# Shaping a nanobody against a muconolactone isomerase domain-containing protein

Target, from Chloroflexota: MLYLVITTPLPGKPSEAQSDRQELWKWAAPLMDRGIIRDRYMYAKVGRGRMALFDVSSNEELHGYLSQWLEFVPAEMQVIPLMDSQAMMDYLASPTT

Starting nanobody: EVQLQASGGGLVQAGGSLRLSCAASGSNYDRIVMAWYRQSPGKERELVAKSLTTYPIYADSVKGRFTISNDAAKNTVDLQMNSLKPEDTAVYYCNAYFYKFSGNTIRAASVWGQGTQVTVSS

A model of the two together, with the target as the first chain:
């Protein structure tokens, strides 16, 4: 299941924030190698926010990873479940409701 | 709301020990991350120790001398300070980030406790 996670970091010192992000990237690297985090094109928005795609088995698994993220970089997060476009078409074509 | 109560400061001779304690109270959060900071006169506030579930983080100046520990059942974080030096003299602050998971959002806030003075005499 794919989830788009949009982060808005809480205010902090720039030097502490940079060190925290380096630790976050070290944590994230094996997850990216496993395809759990699909973070190819990050953007910076006001407040140095990020978007990341998570490919996980459940909402509980996602919240486990986000809880670990929050240990490194304090942030508010918006979680957007993504629906596969083919799965949506199959649902709409179903003969039942 | 989360409230922080810190205790355990005081005056101690160099080489001595102190234990600081910080308790978080309140029930309107799903997760809390707690830390200790300090501020010496004329300096900026600096991280001393941060309690993570995987491993603690320490400032280089306190590694091997200070130990952070948490009690998840009591929502407390303690800082055991051993082999104290005059350079450790500062106001020590407890800090928490607390998170509330609500539908498709995670809301966050930070709270600071009252400072507690630690004075290490030579």
């Amino acid at each position: 299941m794919l989830y788009l996670v949009i982060t808005t970091p809480l205010p902090g010192k720039p030097s502490e924030a940079q060190s925290d992000r380096q630790e976050l990237w070290k944590w994230a690297a094996p997850l990216m190698d496993r395809g759990i985090i699909r973070d190819r094109y990050m953007y910076a928005k006001v407040g140095r926010g990020r978007m990341a795609l998570f490919d996980v088995s459940s909402n509980e698994e996602l919240h486990g990873y986000l809880s670990q993220w929050l240990e490194f970089v304090p942030a508010e997060m918006q979680v957007i479940p993504l629906m596969d476009s083919q799965a949506m078409m199959d649902y709409l074509a179903s003969p039942t409701t | 709301e989360v409230q922080l109560q810190a205790s355990g400061g005081g005056l101690v001779q160099a080489g001595g020990s102190l234990r600081l304690s910080c308790a978080a109270s309140g029930s309107n959060y799903d997760r809390i991350v707690m830390a200790w900071y300090r501020q010496s006169p004329g300096k900026e506030r600096e991280l001393v120790a941060k309690s993570l579930t995987t491993y603690p983080i320490y400032a280089d100046s306190v590694k091997g001398r200070f130990t952070i520990s948490n009690d998840a059942a009591k929502n407390t974080v303690d800082l055991q300070m051993n082999s104290l030096k005059p350079e450790d003299t500062a106001v020590y602050y407890c800090n928490a980030y607390f998170y509330k998971f609500s539908g498709n959002t995670i809301r966050a806030a930070s709270v600071w406790g009252q400072g507690t003075q630690v004075t290490v005499s030579s």

The site spans a helical face of the target, including His63, Leu66, Leu70, Glu71 and Phe72, the strand from Ala75 to Val79, and a loop bearing Leu10. The nanobody initially meets target Glu71 with CDR1 and CDR2, while CDR3 covers the leucines and pairs with the strand. Numbering is sequential along each chain, not an antibody scheme, and every change is in the binder.

All complexes here are computer models, so structures and outcomes alike are predictions rather than measurements.

## Round 1: p.Lys50His/p.Ile106Trp/p.Arg107Lys

With p.Lys50His/p.Ile106Trp/p.Arg107Lys, predicted affinity is lower than for the starting design, which remains the current lead. In that design, CDR2 Lys50 hydrogen-bonds to the backbone of target Glu71. In CDR3, Ile106 rests against target Leu66, Leu70 and Met77, while Arg107 grazes Glu76. The variant has no reliable placement, leaving its contacts and the responsible change unknown.

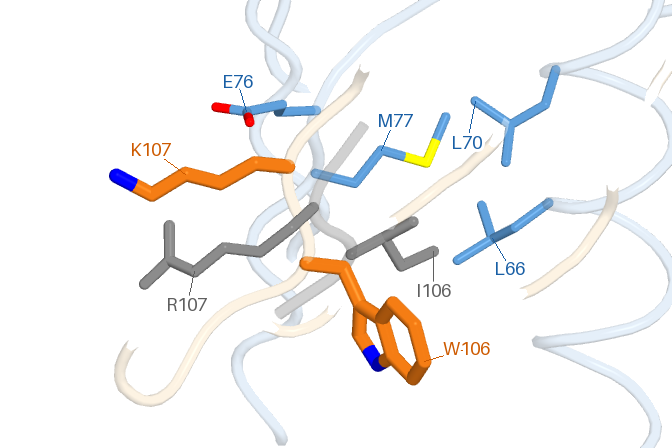
Changes p.Ile106Trp/p.Arg107Lys are laid onto the earlier pose near target Leu66, Leu70, Glu76 and Met77, with old side chains gray, new ones orange and target residues blue. Only one of the repeated predictions is pictured each time, with dashes for its possible hydrogen bonds; the description keeps to bonds found in a majority of the models.

## Round 2: p.Tyr97His/p.Ala108Ser

The pair p.Tyr97His/p.Ala108Ser scores below the current lead and is dropped. The original CDR3 residues both touch target Leu10, with Tyr97 also meeting Pro74. A serine hydroxyl may suit this nonpolar surface poorly, but the modelled pose is uncertain and neither change is isolated.

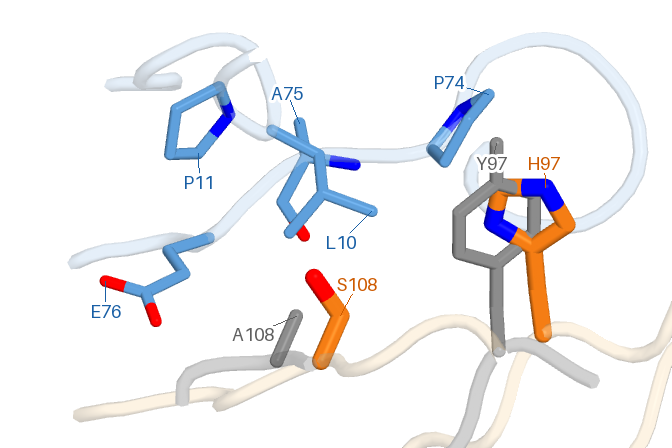
Changes p.Tyr97His/p.Ala108Ser appear near target Leu10, Pro74 and Glu76.

## Round 3: p.Ile106Phe

On its own, p.Ile106Phe lowers predicted affinity, so isoleucine stays. Besides covering a hydrophobic patch, Ile106 forms a backbone hydrogen bond with target Met77. Phenylalanine yields no dependable pose, suggesting that added hydrophobic bulk alone is not enough here.

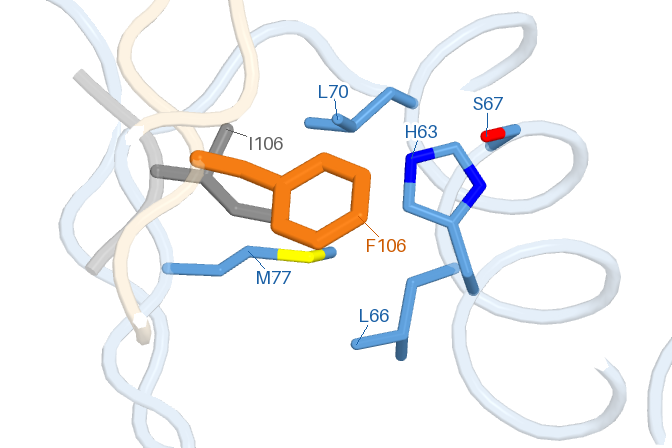
Change p.Ile106Phe is shown with target His63, Leu66, Leu70 and Met77.

## Round 4: p.Thr53His/p.Ile106Ala

Combining p.Thr53His/p.Ile106Ala gives a variant that scores below the current lead and is set aside. CDR2 Thr53 holds target Glu71 through both backbone and side-chain hydrogen bonds. Histidine may disturb that geometry, and alanine would cover less of target Leu66 and Leu70. Without a trustworthy pose, either explanation is possible.

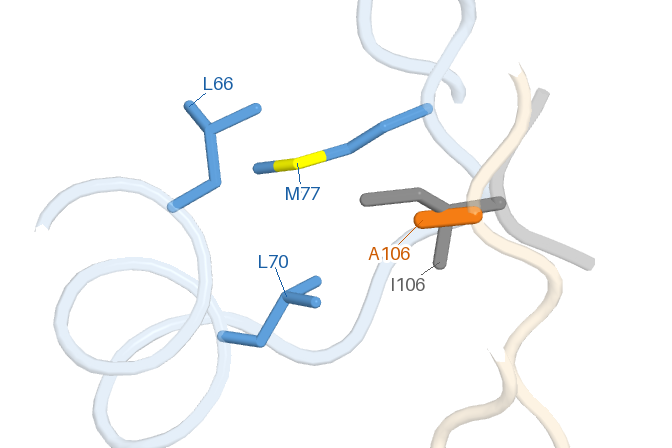
Change p.Ile106Ala faces target Leu66, Leu70 and Met77.

## Round 5: p.Tyr97His/p.Tyr99His/p.Ser110Arg

Predicted affinity is much higher with p.Tyr97His/p.Tyr99His/p.Ser110Arg, which becomes the current lead. In CDR3, His97 gives up tyrosine's contact with target Leu10, keeps Pro74, and hydrogen-bonds to the backbone of Leu70 and Glu71. His99 loses tyrosine's hydrogen bond to target Leu70 but lies against it and Ser67. Where Ser110 had no steady partner, Arg110 covers target Leu10 and bonds to the Pro11 backbone.

The framework joins in too: binder Tyr37 and Arg45 engage target Glu16, and Glu44 trades target Lys13 for Ser15. Binder Arg31 loses target Ser67, and Lys50 loses its bond to Glu71.

Plausibly, the compact histidines fit close to the helix while arginine's long side chain reaches the loop. Credit belongs to the set, though His97, also present in round 2, is evidently tolerated in this company.

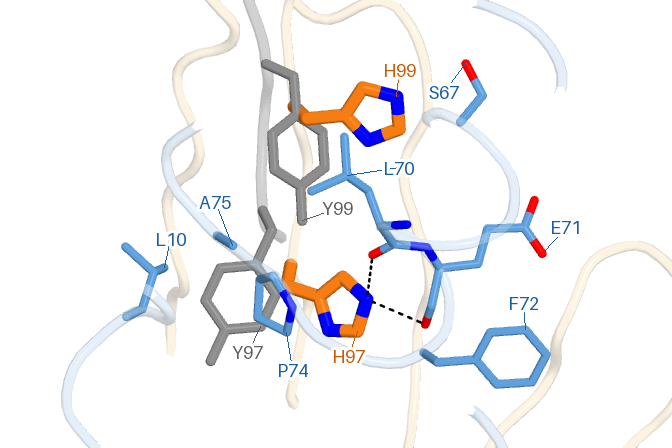
Changes p.Tyr97His/p.Tyr99His sit beside target Ser67, Leu70, Glu71 and Pro74.

## Round 6: p.Phe101Arg

The single change p.Phe101Arg scores above the current lead and is carried forward. CDR3 Phe101 lay against target His63 and Leu66. Arginine keeps the His63 contact, hydrogen-bonds to Asn59 and forms a salt bridge with Glu60, suggesting that this polar edge suits a long, positively charged side chain.

Elsewhere, binder Ile106 gains contact with target His63 and Leu66, and Arg107 bridges to Glu76. Binder Tyr55 loses its hydrogen bond to target Glu23.

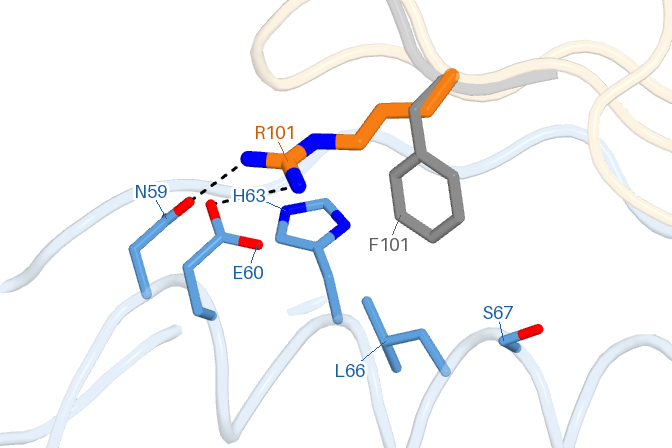
Change p.Phe101Arg is drawn with target Asn59, Glu60, His63 and Leu66.

## Round 7: p.Val33Asp

Introducing p.Val33Asp makes predicted affinity much lower, and valine is retained. CDR1 Val33 rests against target Glu71. The variant cannot be placed reliably, but putting one carboxylate beside another would probably bring repulsion and a cost for shedding water.

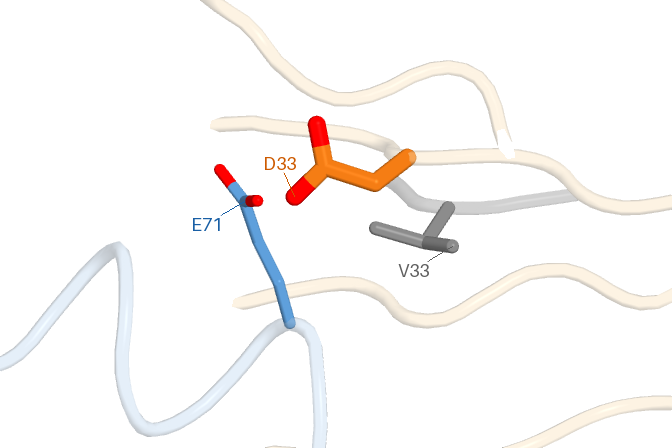
Change p.Val33Asp is shown next to target Glu71.

## Round 8: p.Thr54Val/p.Ile106Tyr

With p.Thr54Val/p.Ile106Tyr, predicted affinity is higher, giving a new current lead. CDR2 Thr54 had no lasting contact, whereas the similarly sized, nonpolar valine settles against target Gln68 and Phe72. Tyr106 preserves isoleucine's contacts and adds a hydrogen bond to target His63, although binder Arg101 loses its bridge to Glu60.

Tyrosine's hydroxyl may supply something phenylalanine lacked in round 3. However, the surrounding binder has changed since then, and Val54 could account for the gain.

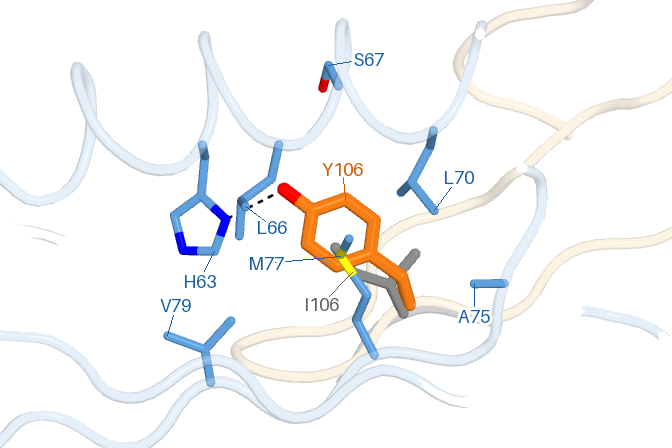
Change p.Ile106Tyr appears among target His63, Leu66, Leu70 and Met77.

## Round 9: p.Lys50Ser/p.Tyr55Phe/p.Thr105Val

The trio p.Lys50Ser/p.Tyr55Phe/p.Thr105Val scores far below the current lead and is discarded. In the lead's CDR2, Lys50 now forms a salt bridge with target Asp20, and Tyr55 leans on Phe72. CDR3 Thr105 only brushes target Met77. Serine cannot supply lysine's charge or reach, a plausible cost, but the uncertain pose leaves all three changes suspect.

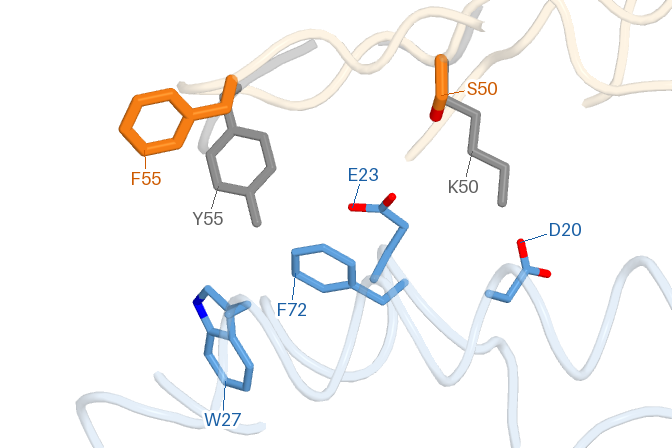
Changes p.Lys50Ser/p.Tyr55Phe are laid onto the earlier pose near target Asp20, Glu23, Trp27 and Phe72.

## Round 10: p.Tyr55Phe/p.His97Asn/p.Ala108Phe

Predicted affinity is far lower for p.Tyr55Phe/p.His97Asn/p.Ala108Phe, so none is kept. Binder Ala108 nestles against target Leu10, Pro74 and Ala75, where a ring may not fit. Asparagine may also miss the backbone bonds that His97 makes to target Leu70 and Glu71. No convincing pose emerges, and Phe55 is again untested on its own.

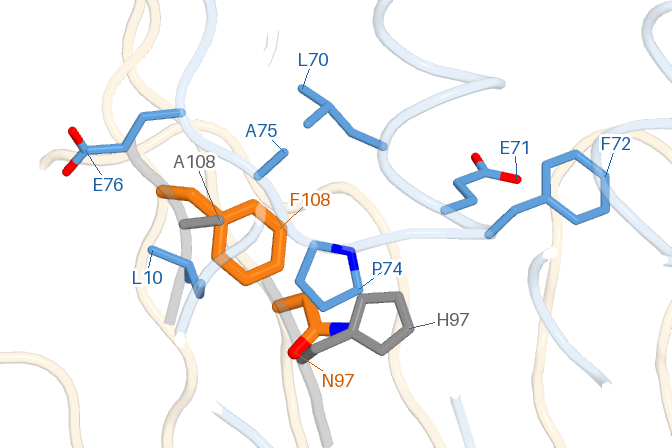
Changes p.His97Asn/p.Ala108Phe are shown with target Leu10, Leu70, Glu71 and Pro74.

## Round 11: p.Arg110Glu

The charge reversal p.Arg110Glu scores below the current lead, which keeps its arginine. Glutamate only skims target Leu10 and loses the hydrogen bond to the Pro11 backbone, presumably because it is shorter and cannot donate to a carbonyl. Binder Arg45 gains a backbone hydrogen bond to target Lys13, but their positive charges also come close.

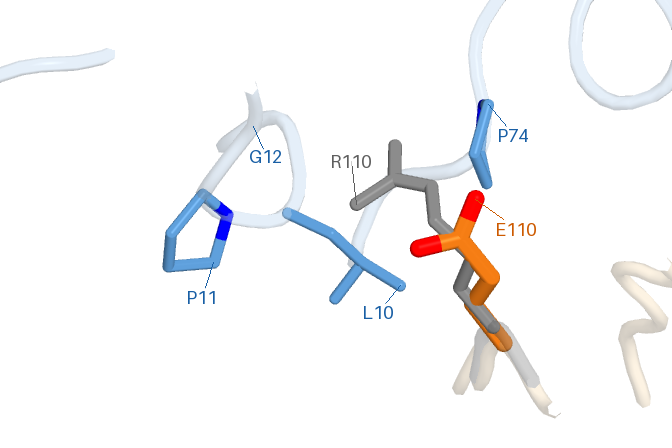
Change p.Arg110Glu lies by target Leu10, Pro11 and Gly12.

## Round 12: p.Lys50Gln/p.Arg101Glu

Together, p.Lys50Gln/p.Arg101Glu leave predicted affinity much lower and are rejected. Glutamine removes the charge that pairs with target Asp20. Glutamate replaces an arginine now hydrogen-bonded to target His63 and puts negative charge in the neighborhood of Glu60. Both could hurt, though the model offers no reliable arrangement to inspect.

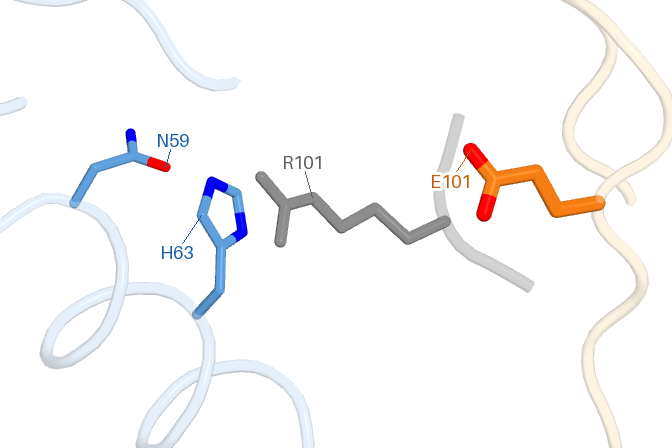
Change p.Arg101Glu is laid onto the earlier pose beside target Asn59 and His63.

## Round 13: p.Arg31Lys/p.Gly103Leu

The variant p.Arg31Lys/p.Gly103Leu scores far below the current lead and is not adopted. CDR1 Lys31 preserves arginine's salt bridge with target Glu71. CDR3 Gly103 grazed target His63, while leucine finds no steady partner.

Farther away, binder Glu44 and Arg45 lose the lead's salt bridges to target Lys13 and Glu16. Binder His99 leaves target Ser67, and Lys50 gains a bond to the Phe72 backbone. The local contacts explain little, but losing glycine's flexibility might reshape CDR3 and shift the whole binder.

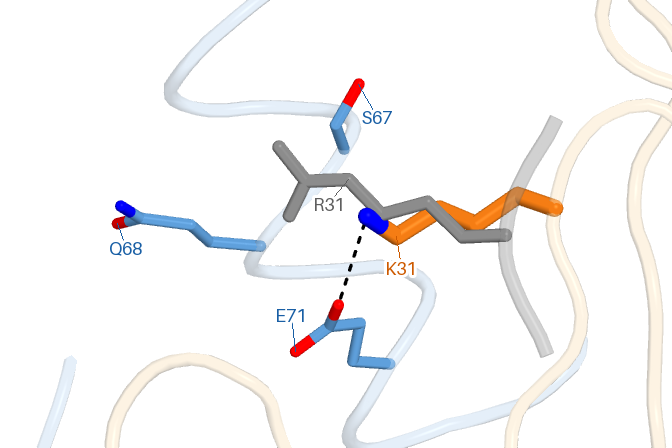
Change p.Arg31Lys is drawn near target Ser67, Gln68 and Glu71.

## Round 14: p.Gly103Ser/p.Arg107Tyr/p.Ala108Asn

Predicted affinity is again much lower with p.Gly103Ser/p.Arg107Tyr/p.Ala108Asn, and the current lead stands. Tyrosine cannot make Arg107's salt bridge to target Glu76, asparagine brings a larger polar group toward Leu10 and Pro74, and serine restricts the CDR3 backbone. With the pose in doubt, these remain candidate explanations.

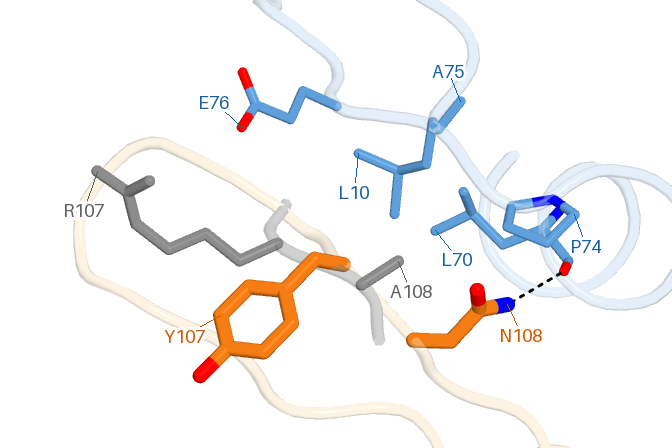
Changes p.Arg107Tyr/p.Ala108Asn appear with target Leu10, Pro74, Ala75 and Glu76.

## Round 15: p.Arg31Ser/p.Leu52Ile

With p.Arg31Ser/p.Leu52Ile, predicted affinity is essentially unchanged, and the current lead is kept. Ser31 loses the salt bridge and makes only glancing contact with target Glu71. CDR2 Ile52 meets target Glu71 and Phe72 just as leucine did. The bridge therefore seems dispensable, unless isoleucine offsets its loss.

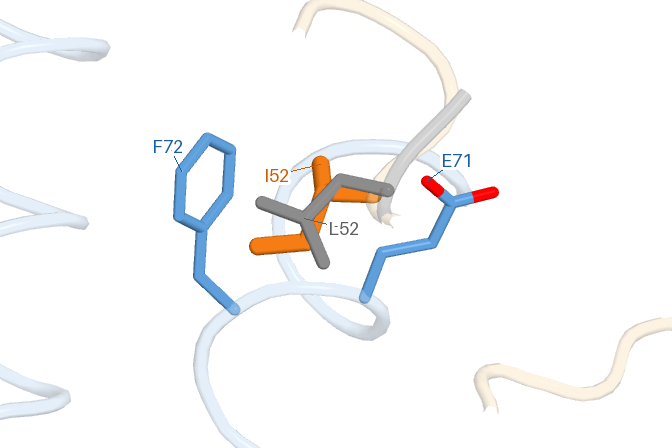
Change p.Leu52Ile is shown against target Glu71 and Phe72.

## Round 16: p.Asn104Gln

Although conservative, p.Asn104Gln scores far below the current lead, so asparagine stays. CDR3 Asn104 touches target Val79 and pairs with it backbone to backbone. Glutamine could in principle do likewise, yet gives no credible pose. Asparagine adopts unusual turn conformations more readily, so it may help hold the loop against the strand.

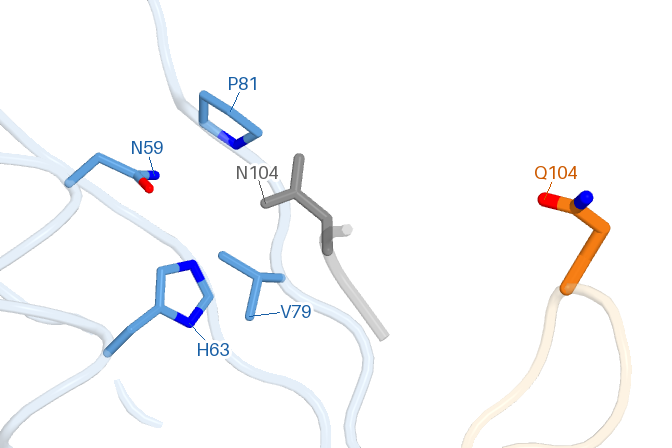
Change p.Asn104Gln is laid onto the earlier pose near target His63, Val79 and Pro81.

## Round 17: p.Arg31Ala/p.Val54Ile

For p.Arg31Ala/p.Val54Ile, predicted affinity is lower, and neither change is kept. Ala31 has no steady hold on target Glu71, while Ile54 retains valine's contacts with Gln68 and Phe72. Binder Glu44 swaps target Lys13 for Ser15, Arg45 approaches the like-charged Lys13, Lys50 bonds to the Phe72 backbone, and Arg110 slips off Leu10. Since Ser31 was tolerated, the larger isoleucine may be nudging the pose, but this pair cannot establish that.

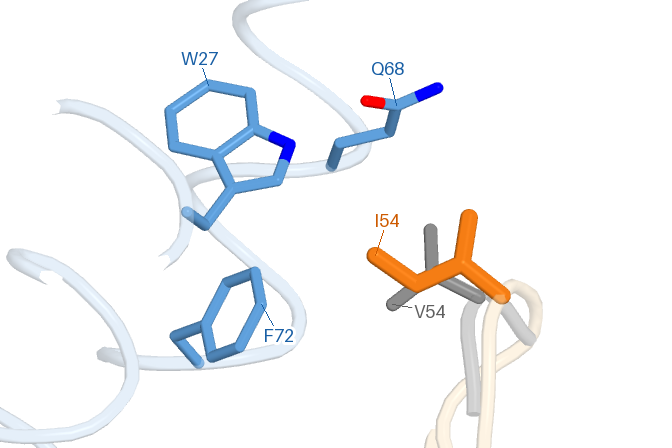
Change p.Val54Ile is drawn with target Trp27, Gln68 and Phe72.

## The resulting design

The best design is the round 8 lead, carrying p.Thr54Val/p.Tyr97His/p.Tyr99His/p.Phe101Arg/p.Ile106Tyr/p.Ser110Arg. It scores far above the start, and its interface is modelled with confidence.

Final nanobody: EVQLQASGGGLVQAGGSLRLSCAASGSNYDRIVMAWYRQSPGKERELVAKSLTVYPIYADSVKGRFTISNDAAKNTVDLQMNSLKPEDTAVYYCNAHFHKRSGNTYRAARVWGQGTQVTVSS

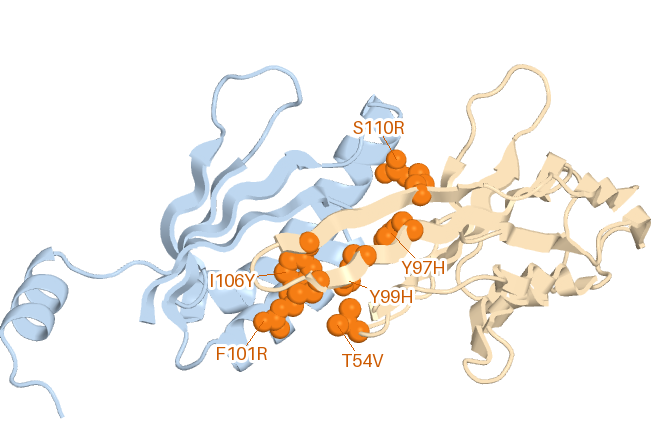
The whole final complex shows the target in pale blue, the binder in pale orange and side chains that differ from the start as orange spheres.

## What this target wants from a binder

Around target Leu70, Glu71 and Phe72, the predictions favor compact hydrogen-bonding side chains, as in binder Thr53 and His97, surrounded by the close-fitting Val33, Leu52, Val54 and His99. Along the target strand, they favor backbone pairing through binder Asn104 and Tyr106, with the tyrosine also covering the hydrophobic patch and bonding to target His63. A small Ala108 appears to suit the space beside target Leu10 and Pro74.

At the edges, the models favor long, positive side chains. Binder Arg101 reaches target His63, and Arg110 reaches Leu10 and Pro11. Binder Arg45, Lys50 and Arg107 pair with target Glu16, Asp20 and Glu76, respectively, while the bridge from Arg31 looks less important.

The clearest predicted penalties in the binder, each from a single change, come from Asp33, Gln104, Glu110 and, in the starting background, Phe106. Replacing Lys50, Tyr55, Gly103 or Ala108, or making position 101 acidic, also looks risky, although that evidence comes only from combined changes.